The starting design was a 92-residue minibinder that laid two helices across the strands and adjoining loops of its target, a PqqD family protein from unclassified Theionarchaea.

Starting design: MSEAEKFIAEKRQEAMKKIAALRRRFKKYVEEGKADEKLEPVVDELLKNVKQVVDEILGYAAKNPKEREELVELVDLIIDLAEGEVERLRNM

Target: MNVSDTDVFKALTELIVMSEEEDGIYLYNFNTGREYTTNNTGKEILELCGDKTVREIAEIMAERHEGDFDFVLQDVKNFFEMVLEAGFVEKGDTE

Folding the sequences together gives this model.
């Protein structure tokens, strides 16, 4: 798995369009032509990323949704693995 | 967030939605056999340039209240011109 608890991800804002949809966010990458629409969970993860680690995002979301932290953490990692592979985010500086 | 920052953010989201819609429209033309798929990278480069210009104009508009309305109208015009270019590329 290419995603760790301490990674910080940033949206590739120079290369993508993010457009709010009724039930998520539409993503489009100008360099690859790839399109993807997230659900509301993915929308929330993208709204929280940029300055938080994967662990911090999972902590916030587990608290907000009264969810099991380990399940939420895995969902966040799976999401970032997908959007990293598809070219919508990049790993930022580790802090 | 100030009222000006909220206004510019709203206009940016509206513009991004229109850019996304143009890309989806061209993809649908290609899927329906109404446009040449080899032109998809051309549309992508056009829309990348449009986004860059829109971001620059809105960034300036956020800091310049006297010109703000005129700059937002310019963004609308640029997106209209982009729509026309997407339709021209469909017919090639």
């Amino acid at each position: 798995m290419n995603v760790s608890d301490t990674d910080v991800f940033k949206a590739l804002t120079e290369l993508i369009v993010m457009s709010e949809e009724e039930d998520g966010i539409y993503l489009y990458n100008f360099n690859t032509g790839r399109e993807y629409t997230t659900n509301n969970t993915g929308k929330e993860i993208l709204e929280l990323c940029g300055d938080k680690t994967v662990r911090e995002i999972a902590e916030i979301m587990a608290e907000r949704h009264e969810g099991d932290f380990d399940f939420v953490l895995q969902d966040v990692k799976n999401f970032f693995e997908m959007v990293l592979e598809a070219g919508f985010v990049e790993k930022g500086d580790t802090e | 967030m100030s009222e000006a920052e909220k206004f510019i953010a709203e206009k940016r989201q509206e513009a991004m939605k229109k850019i996304a819609a143009l890309r989806r429209r061209f993809k649908k033309y290609v899927e329906e056999g109404k446009a040449d798929e080899k032109l998809e990278p051309v549309v992508d480069e056009l829309l990348k340039n449009v986004k860059q210009v829109v971001d620059e104009i809105l960034g300036y508009a956020a800091k310049n209240p006297k010109e703000r309305e005129e700059l937002v109208e310019l963004v609308d015009l640029i997106i209209d011109l982009a729509e026309g270019e997407v339709e021209r590329l469909r017919n090639m």

From the binder's first helix, Met16, Ile19, Ala20 and Arg23 rested against target Val17, Phe30, Tyr26 and Tyr28, respectively, while Arg24 and Lys27 formed salt bridges with target Glu21 and Glu35. From the second, Leu47, Lys48 and Lys51 gathered around target Phe30, and Asp44 hydrogen-bonded to target Tyr28. All structures and effects were obtained by computation, not by experiment. Each variant was compared with the parent sequence, the best design up to that point; replacements always refer to the binder.

With Leu47Tyr, the binder was predicted to bind far less readily. Leu47 had lain against target Phe30, and the variant could not be placed reliably. The larger, more rigid tyrosine may not have fitted beside that ring.

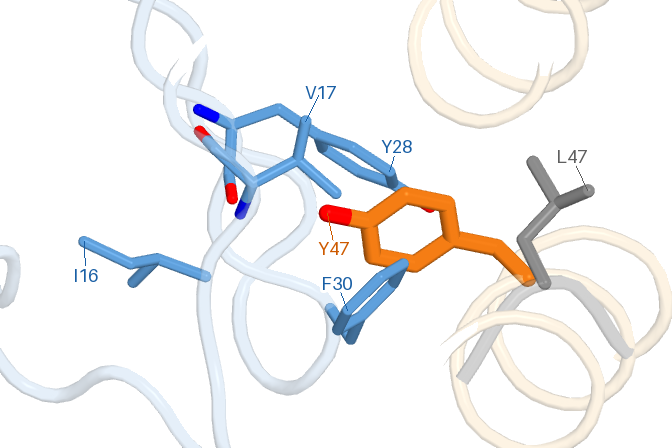
Leu47Tyr, laid onto the parent pose near target Tyr28 and Phe30, with the old side chain gray, the new one orange and target residues blue. Each close-up shows one of several predicted models, with close polar atoms joined by dashes; the description keeps to bonds found in a majority of the models.

Ile19Leu was predicted to enhance binding and was carried forward. Both isomers contacted target Phe30, but leucine branches farther from the backbone, which may have let the helix settle differently. The pose shifted: binder Met16 reached Phe30, and binder Arg12 and Lys51 hydrogen-bonded to the backbone of target Glu14. In exchange, binder Ala20 left target Tyr26, Asp44 lay less closely against target Tyr28, and Lys48 lost a hydrogen bond to target Asn31.

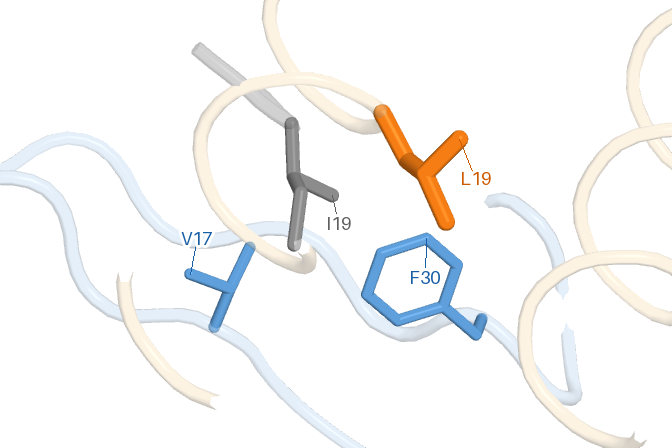
Ile19Leu with target Val17 and Phe30.

Against the new parent sequence, Lys17Glu + Leu19Tyr + Leu47Met was computed to be far weaker. Binder Lys17 had only grazed target Val17, Met18 and Ser19, while Leu19 met target Phe30 and Leu47 lay at its edge. No dependable complex emerged. Crowding of Phe30 by the tyrosine was plausible but could not be separated from the other changes.

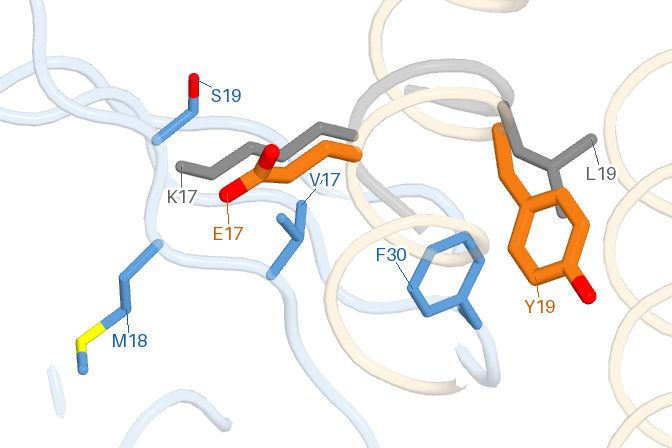
Lys17Glu and Leu19Tyr with target Val17, Met18, Ser19 and Phe30.

Met16Asp left the binder predicted to bind less readily. Methionine had spanned target Val17 and Phe30, whereas aspartate reached only Val17, and a short, charged side chain probably suited this nonpolar patch poorly. The pose moved, separating binder Leu19 from Phe30 and breaking the bonds to the target Glu14 backbone. New hydrogen bonds to target Glu20 and Tyr28 evidently did not compensate.

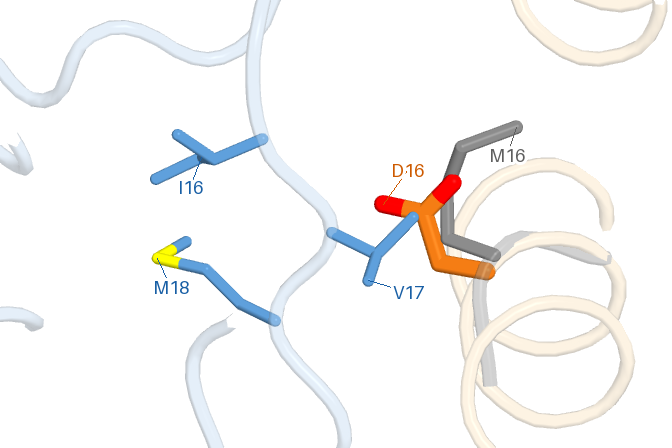
Met16Asp with target Ile16, Val17 and Met18, the parent laid onto the variant's pose.

The prediction for Arg12Glu was reduced binding. Arginine had donated a hydrogen bond to the backbone of target Glu14; glutamate could not do so and held no stable contact, although the first helix made new contacts with target Ile16 and Val17. Repulsion from Glu14 may have added to the loss.

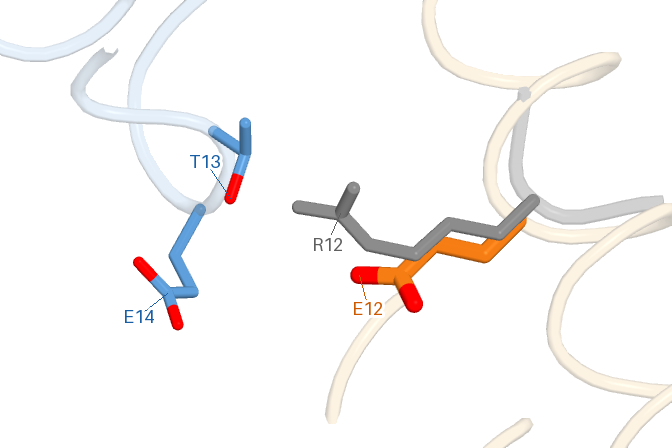
Arg12Glu with target Thr13 and Glu14.

Arg12Ala was also weaker than the parent sequence in the model. The same hydrogen bond disappeared, and only a contact between binder Ala20 and target Val17 was gained. Since a neutral residue also fell short, loss of the long hydrogen-bond donor seemed to explain both results better than repulsion alone.

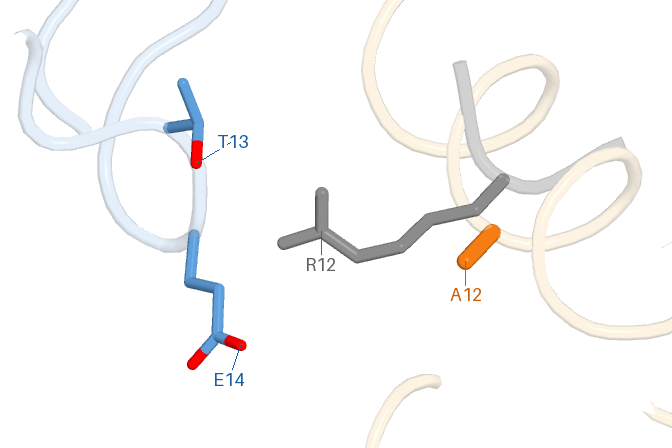
Arg12Ala with target Thr13 and Glu14.

With Arg24Val + Lys48His, the binder was expected to bind far less readily, and its position became uncertain. Binder Arg24 had paired with target Glu21 and leaned on Tyr26, while Lys48 only brushed target Phe30 and Asn31. Valine lacked both the charge and the reach of arginine, making it the likelier cause, though it was not tested alone.

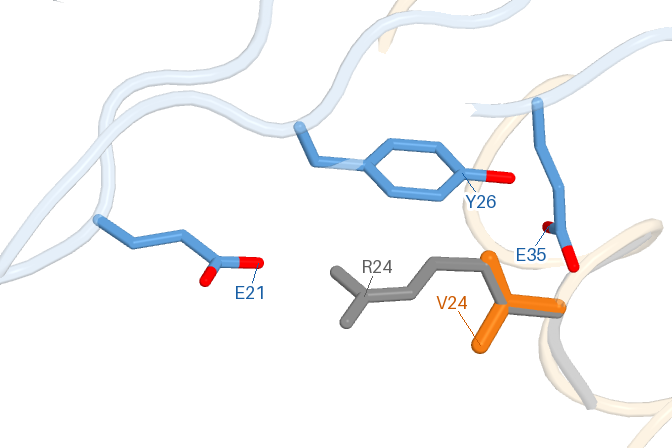
Arg24Val, laid onto the parent pose near target Glu21, Tyr26 and Glu35.

Leu19Phe + Asp44Asn + Leu47Glu was predicted to reduce binding sharply and gave no trustworthy pose. Asparagine could in principle have kept the hydrogen bond from binder position 44 to target Tyr28. The other replacements put a bulky ring and a negative charge beside target Phe30, and either might have disrupted that site.

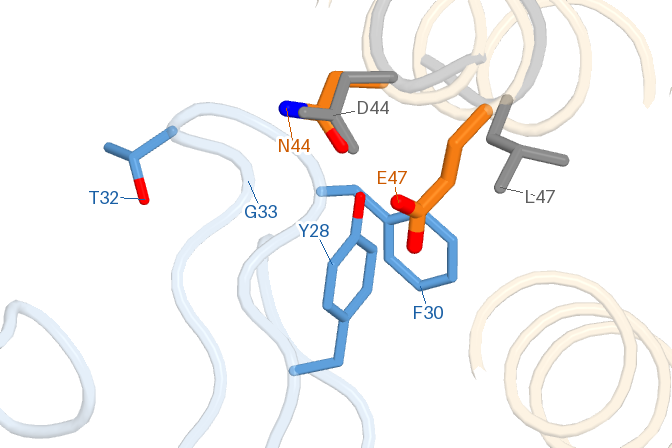
Leu47Glu and Asp44Asn, laid onto the parent pose near target Tyr28, Phe30, Thr32 and Gly33.

Relative to the parent sequence, Lys17Arg + Ala20Ile was modelled as far weaker, with no settled binding mode. Binder Lys17 had been peripheral, whereas Ala20 sat against target Tyr28. Isoleucine, which branches next to the backbone, may have been the wrong shape there, but the contacts did not establish a cause.

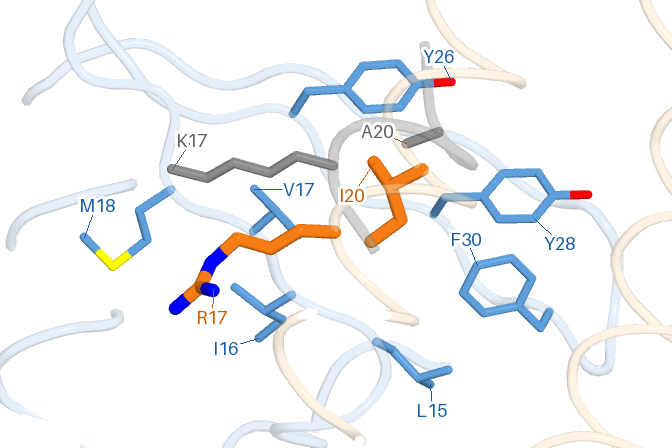
Ala20Ile and Lys17Arg with target Val17, Met18, Tyr26 and Tyr28.

Leu19Ile + Lys27Gly + Lys51Asn gave a binder predicted to bind far less readily, and no reliable placement was found. The variant undid the earlier gain at position 19 and removed the salt bridge from binder Lys27 to target Glu35. It also shortened Lys51, which had lain along target Phe30 to reach the Glu14 backbone. Glycine may additionally have loosened the helix.

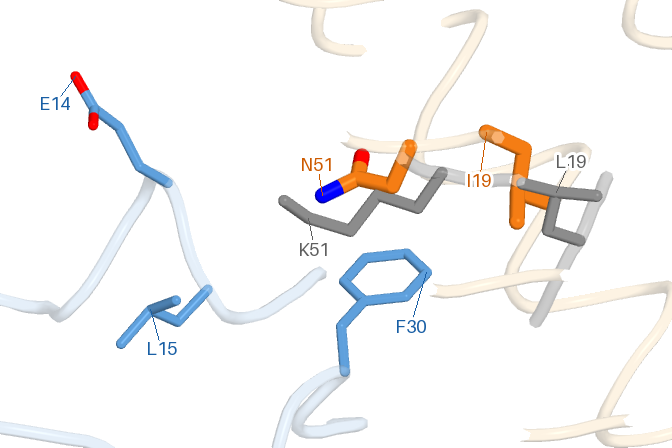
Lys51Asn and Leu19Ile with target Glu14, Leu15 and Phe30.

Met16Leu + Asp44Asn was predicted to enhance binding greatly and became the parent sequence. Binder Leu16 still spanned target Val17 and Phe30, and Asn44 still hydrogen-bonded to target Tyr28, so the contacts alone did not explain the gain. Leucine is less flexible than methionine, and asparagine removed a negative charge facing an acidic target; either could have helped.

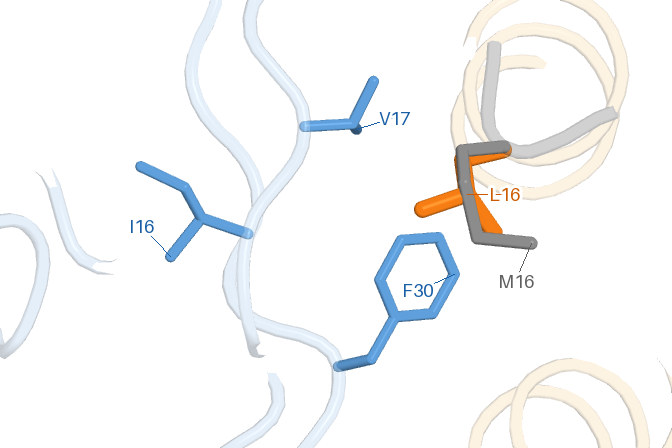
Met16Leu with target Ile16, Val17 and Phe30.

Lys27Arg was computed to be about equivalent to the parent sequence and was not kept. Arginine preserved the close contact and salt bridge with target Glu35, suggesting that either long, basic residue served. An added salt bridge from binder Arg23 to Glu35 brought no evident benefit.

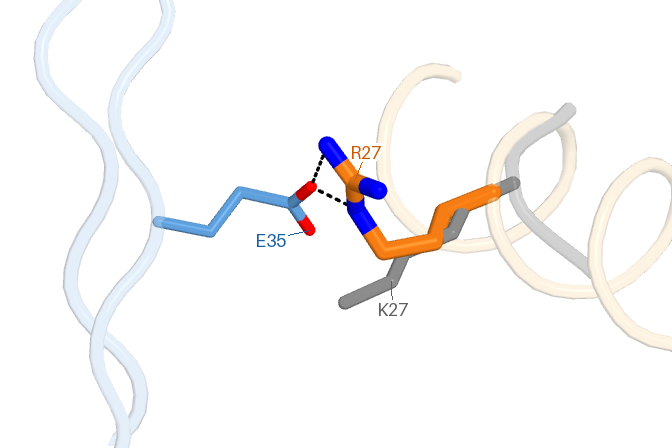
Lys27Arg with target Glu35.

With Lys17Leu + Ala20Tyr + Arg23Tyr, the binder was predicted to bind more readily, and all three replacements were retained. Binder Leu17 touched target Val17 as well as Ser19. Where alanine had met only target Tyr28, Tyr20 spread across Val17, Ser19, Tyr26, Tyr28 and Glu35 and hydrogen-bonded to Glu35. Binder Tyr23 kept the contact with Tyr28 and added Glu35, which Lys27 now held only through its salt bridge. Binder Asn44 also reached target Gly33. Broader coverage of the strands by flat rings probably helped, although no replacement was isolated.

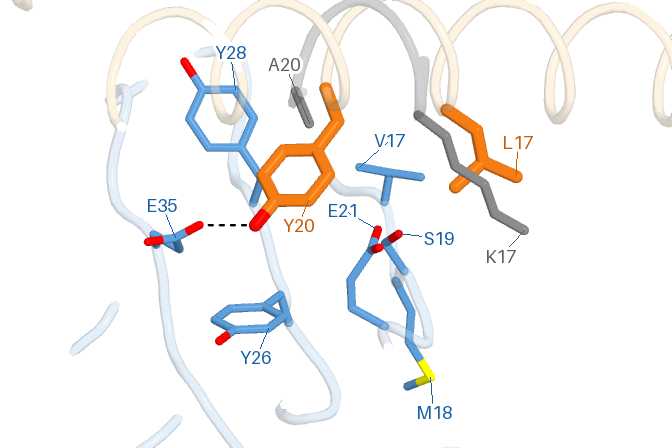
Ala20Tyr and Lys17Leu with target Val17, Ser19, Tyr26, Tyr28 and Glu35.

For Tyr23Gln + Arg24Gln + Lys51Tyr, the prediction was a severe reduction in binding, without a credible complex. The variant removed the ring lying on target Tyr28 and Glu35 and neutralized binder Arg24, which by then paired with target Asp23. It also replaced the lysine bonded to the target Glu14 backbone. Any of these losses could have contributed.

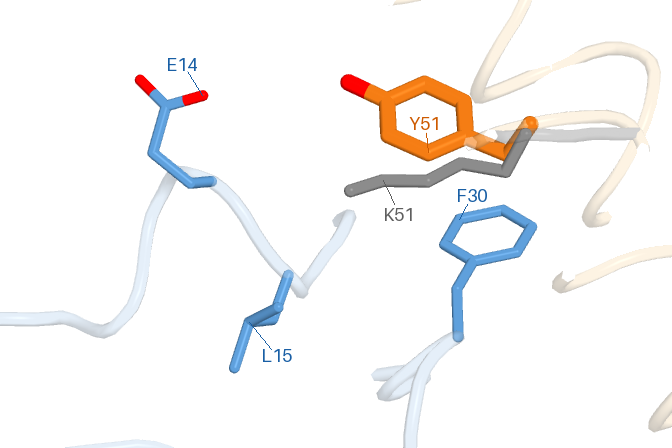
Lys51Tyr, laid onto the parent pose near target Glu14, Leu15 and Phe30.

Beside the parent sequence, Tyr23Leu + Arg24Val + Leu47Lys was modelled as far weaker and could not be positioned with confidence. Leucine offered less surface to target Tyr28 and Glu35, valine could not pair with target Asp23, and lysine brought a charge to target Phe30. Every variant lacking binder Arg24 had fared badly, though always with other changes present.

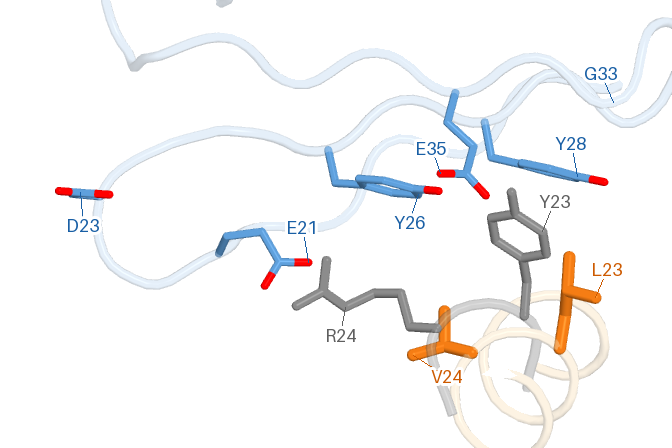
Arg24Val and Tyr23Leu with target Glu21, Asp23, Tyr26, Tyr28 and Glu35.

Leu17Asn + Leu47Met left the binder predicted to bind less readily. Binder Leu17 had covered target Val17 and Ser19, whereas the polar asparagine only skimmed Val17 and Met18. Binder Met47 maintained the contact with target Phe30, so position 17 was the more apparent, though unproven, source of the decline.

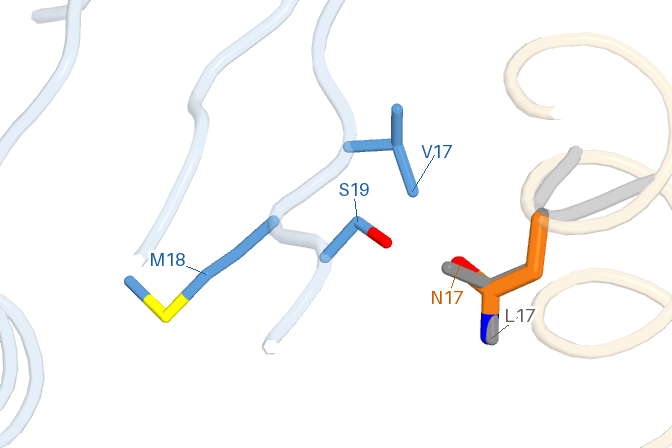
Leu17Asn with target Val17, Met18 and Ser19.

The best design overall carried Met16Leu + Lys17Leu + Ile19Leu + Ala20Tyr + Arg23Tyr + Asp44Asn. Its interface was modelled with confidence, and it was predicted to bind far better than the starting design.

Final design: MSEAEKFIAEKRQEALLKLYALYRRFKKYVEEGKADEKLEPVVNELLKNVKQVVDEILGYAAKNPKEREELVELVDLIIDLAEGEVERLRNM

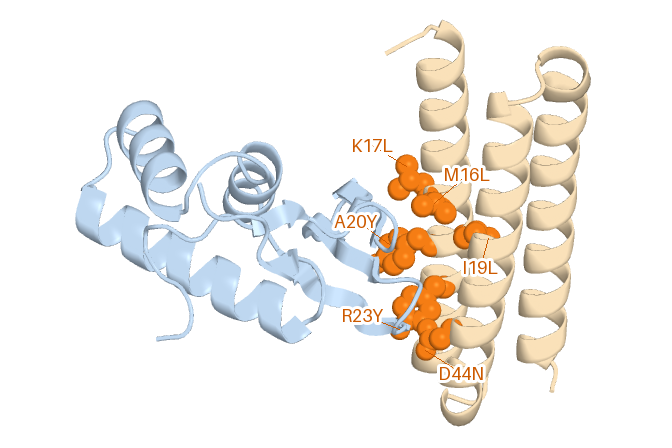
The final complex, with the target pale blue, the binder pale orange and side chains that differ from the start as orange spheres.

Taken together, the predictions favored a nonpolar center covering target Val17 and Phe30, supplied by leucines at binder positions 16, 17, 19 and 47. Beside it, they favored tyrosines at 20 and 23 over the strand surface around target Tyr28 and Glu35, with Asn44 hydrogen-bonding to Tyr28. At the acidic margins they favored long, basic binder residues: Arg12 and Lys51 toward the loop at target Glu14, Arg24 toward Glu21 and Asp23, and lysine or arginine at 27 toward Glu35.

The clearest things to avoid, each predicted to weaken binding on its own, were tyrosine at binder position 47, aspartate at 16, and glutamate or alanine at 12. Aromatic residues at 19, charges at 47, asparagine at 17 and loss of the basic residues at 24, 27 or 51 were disfavored only in combination with other replacements, so those cautions were less certain.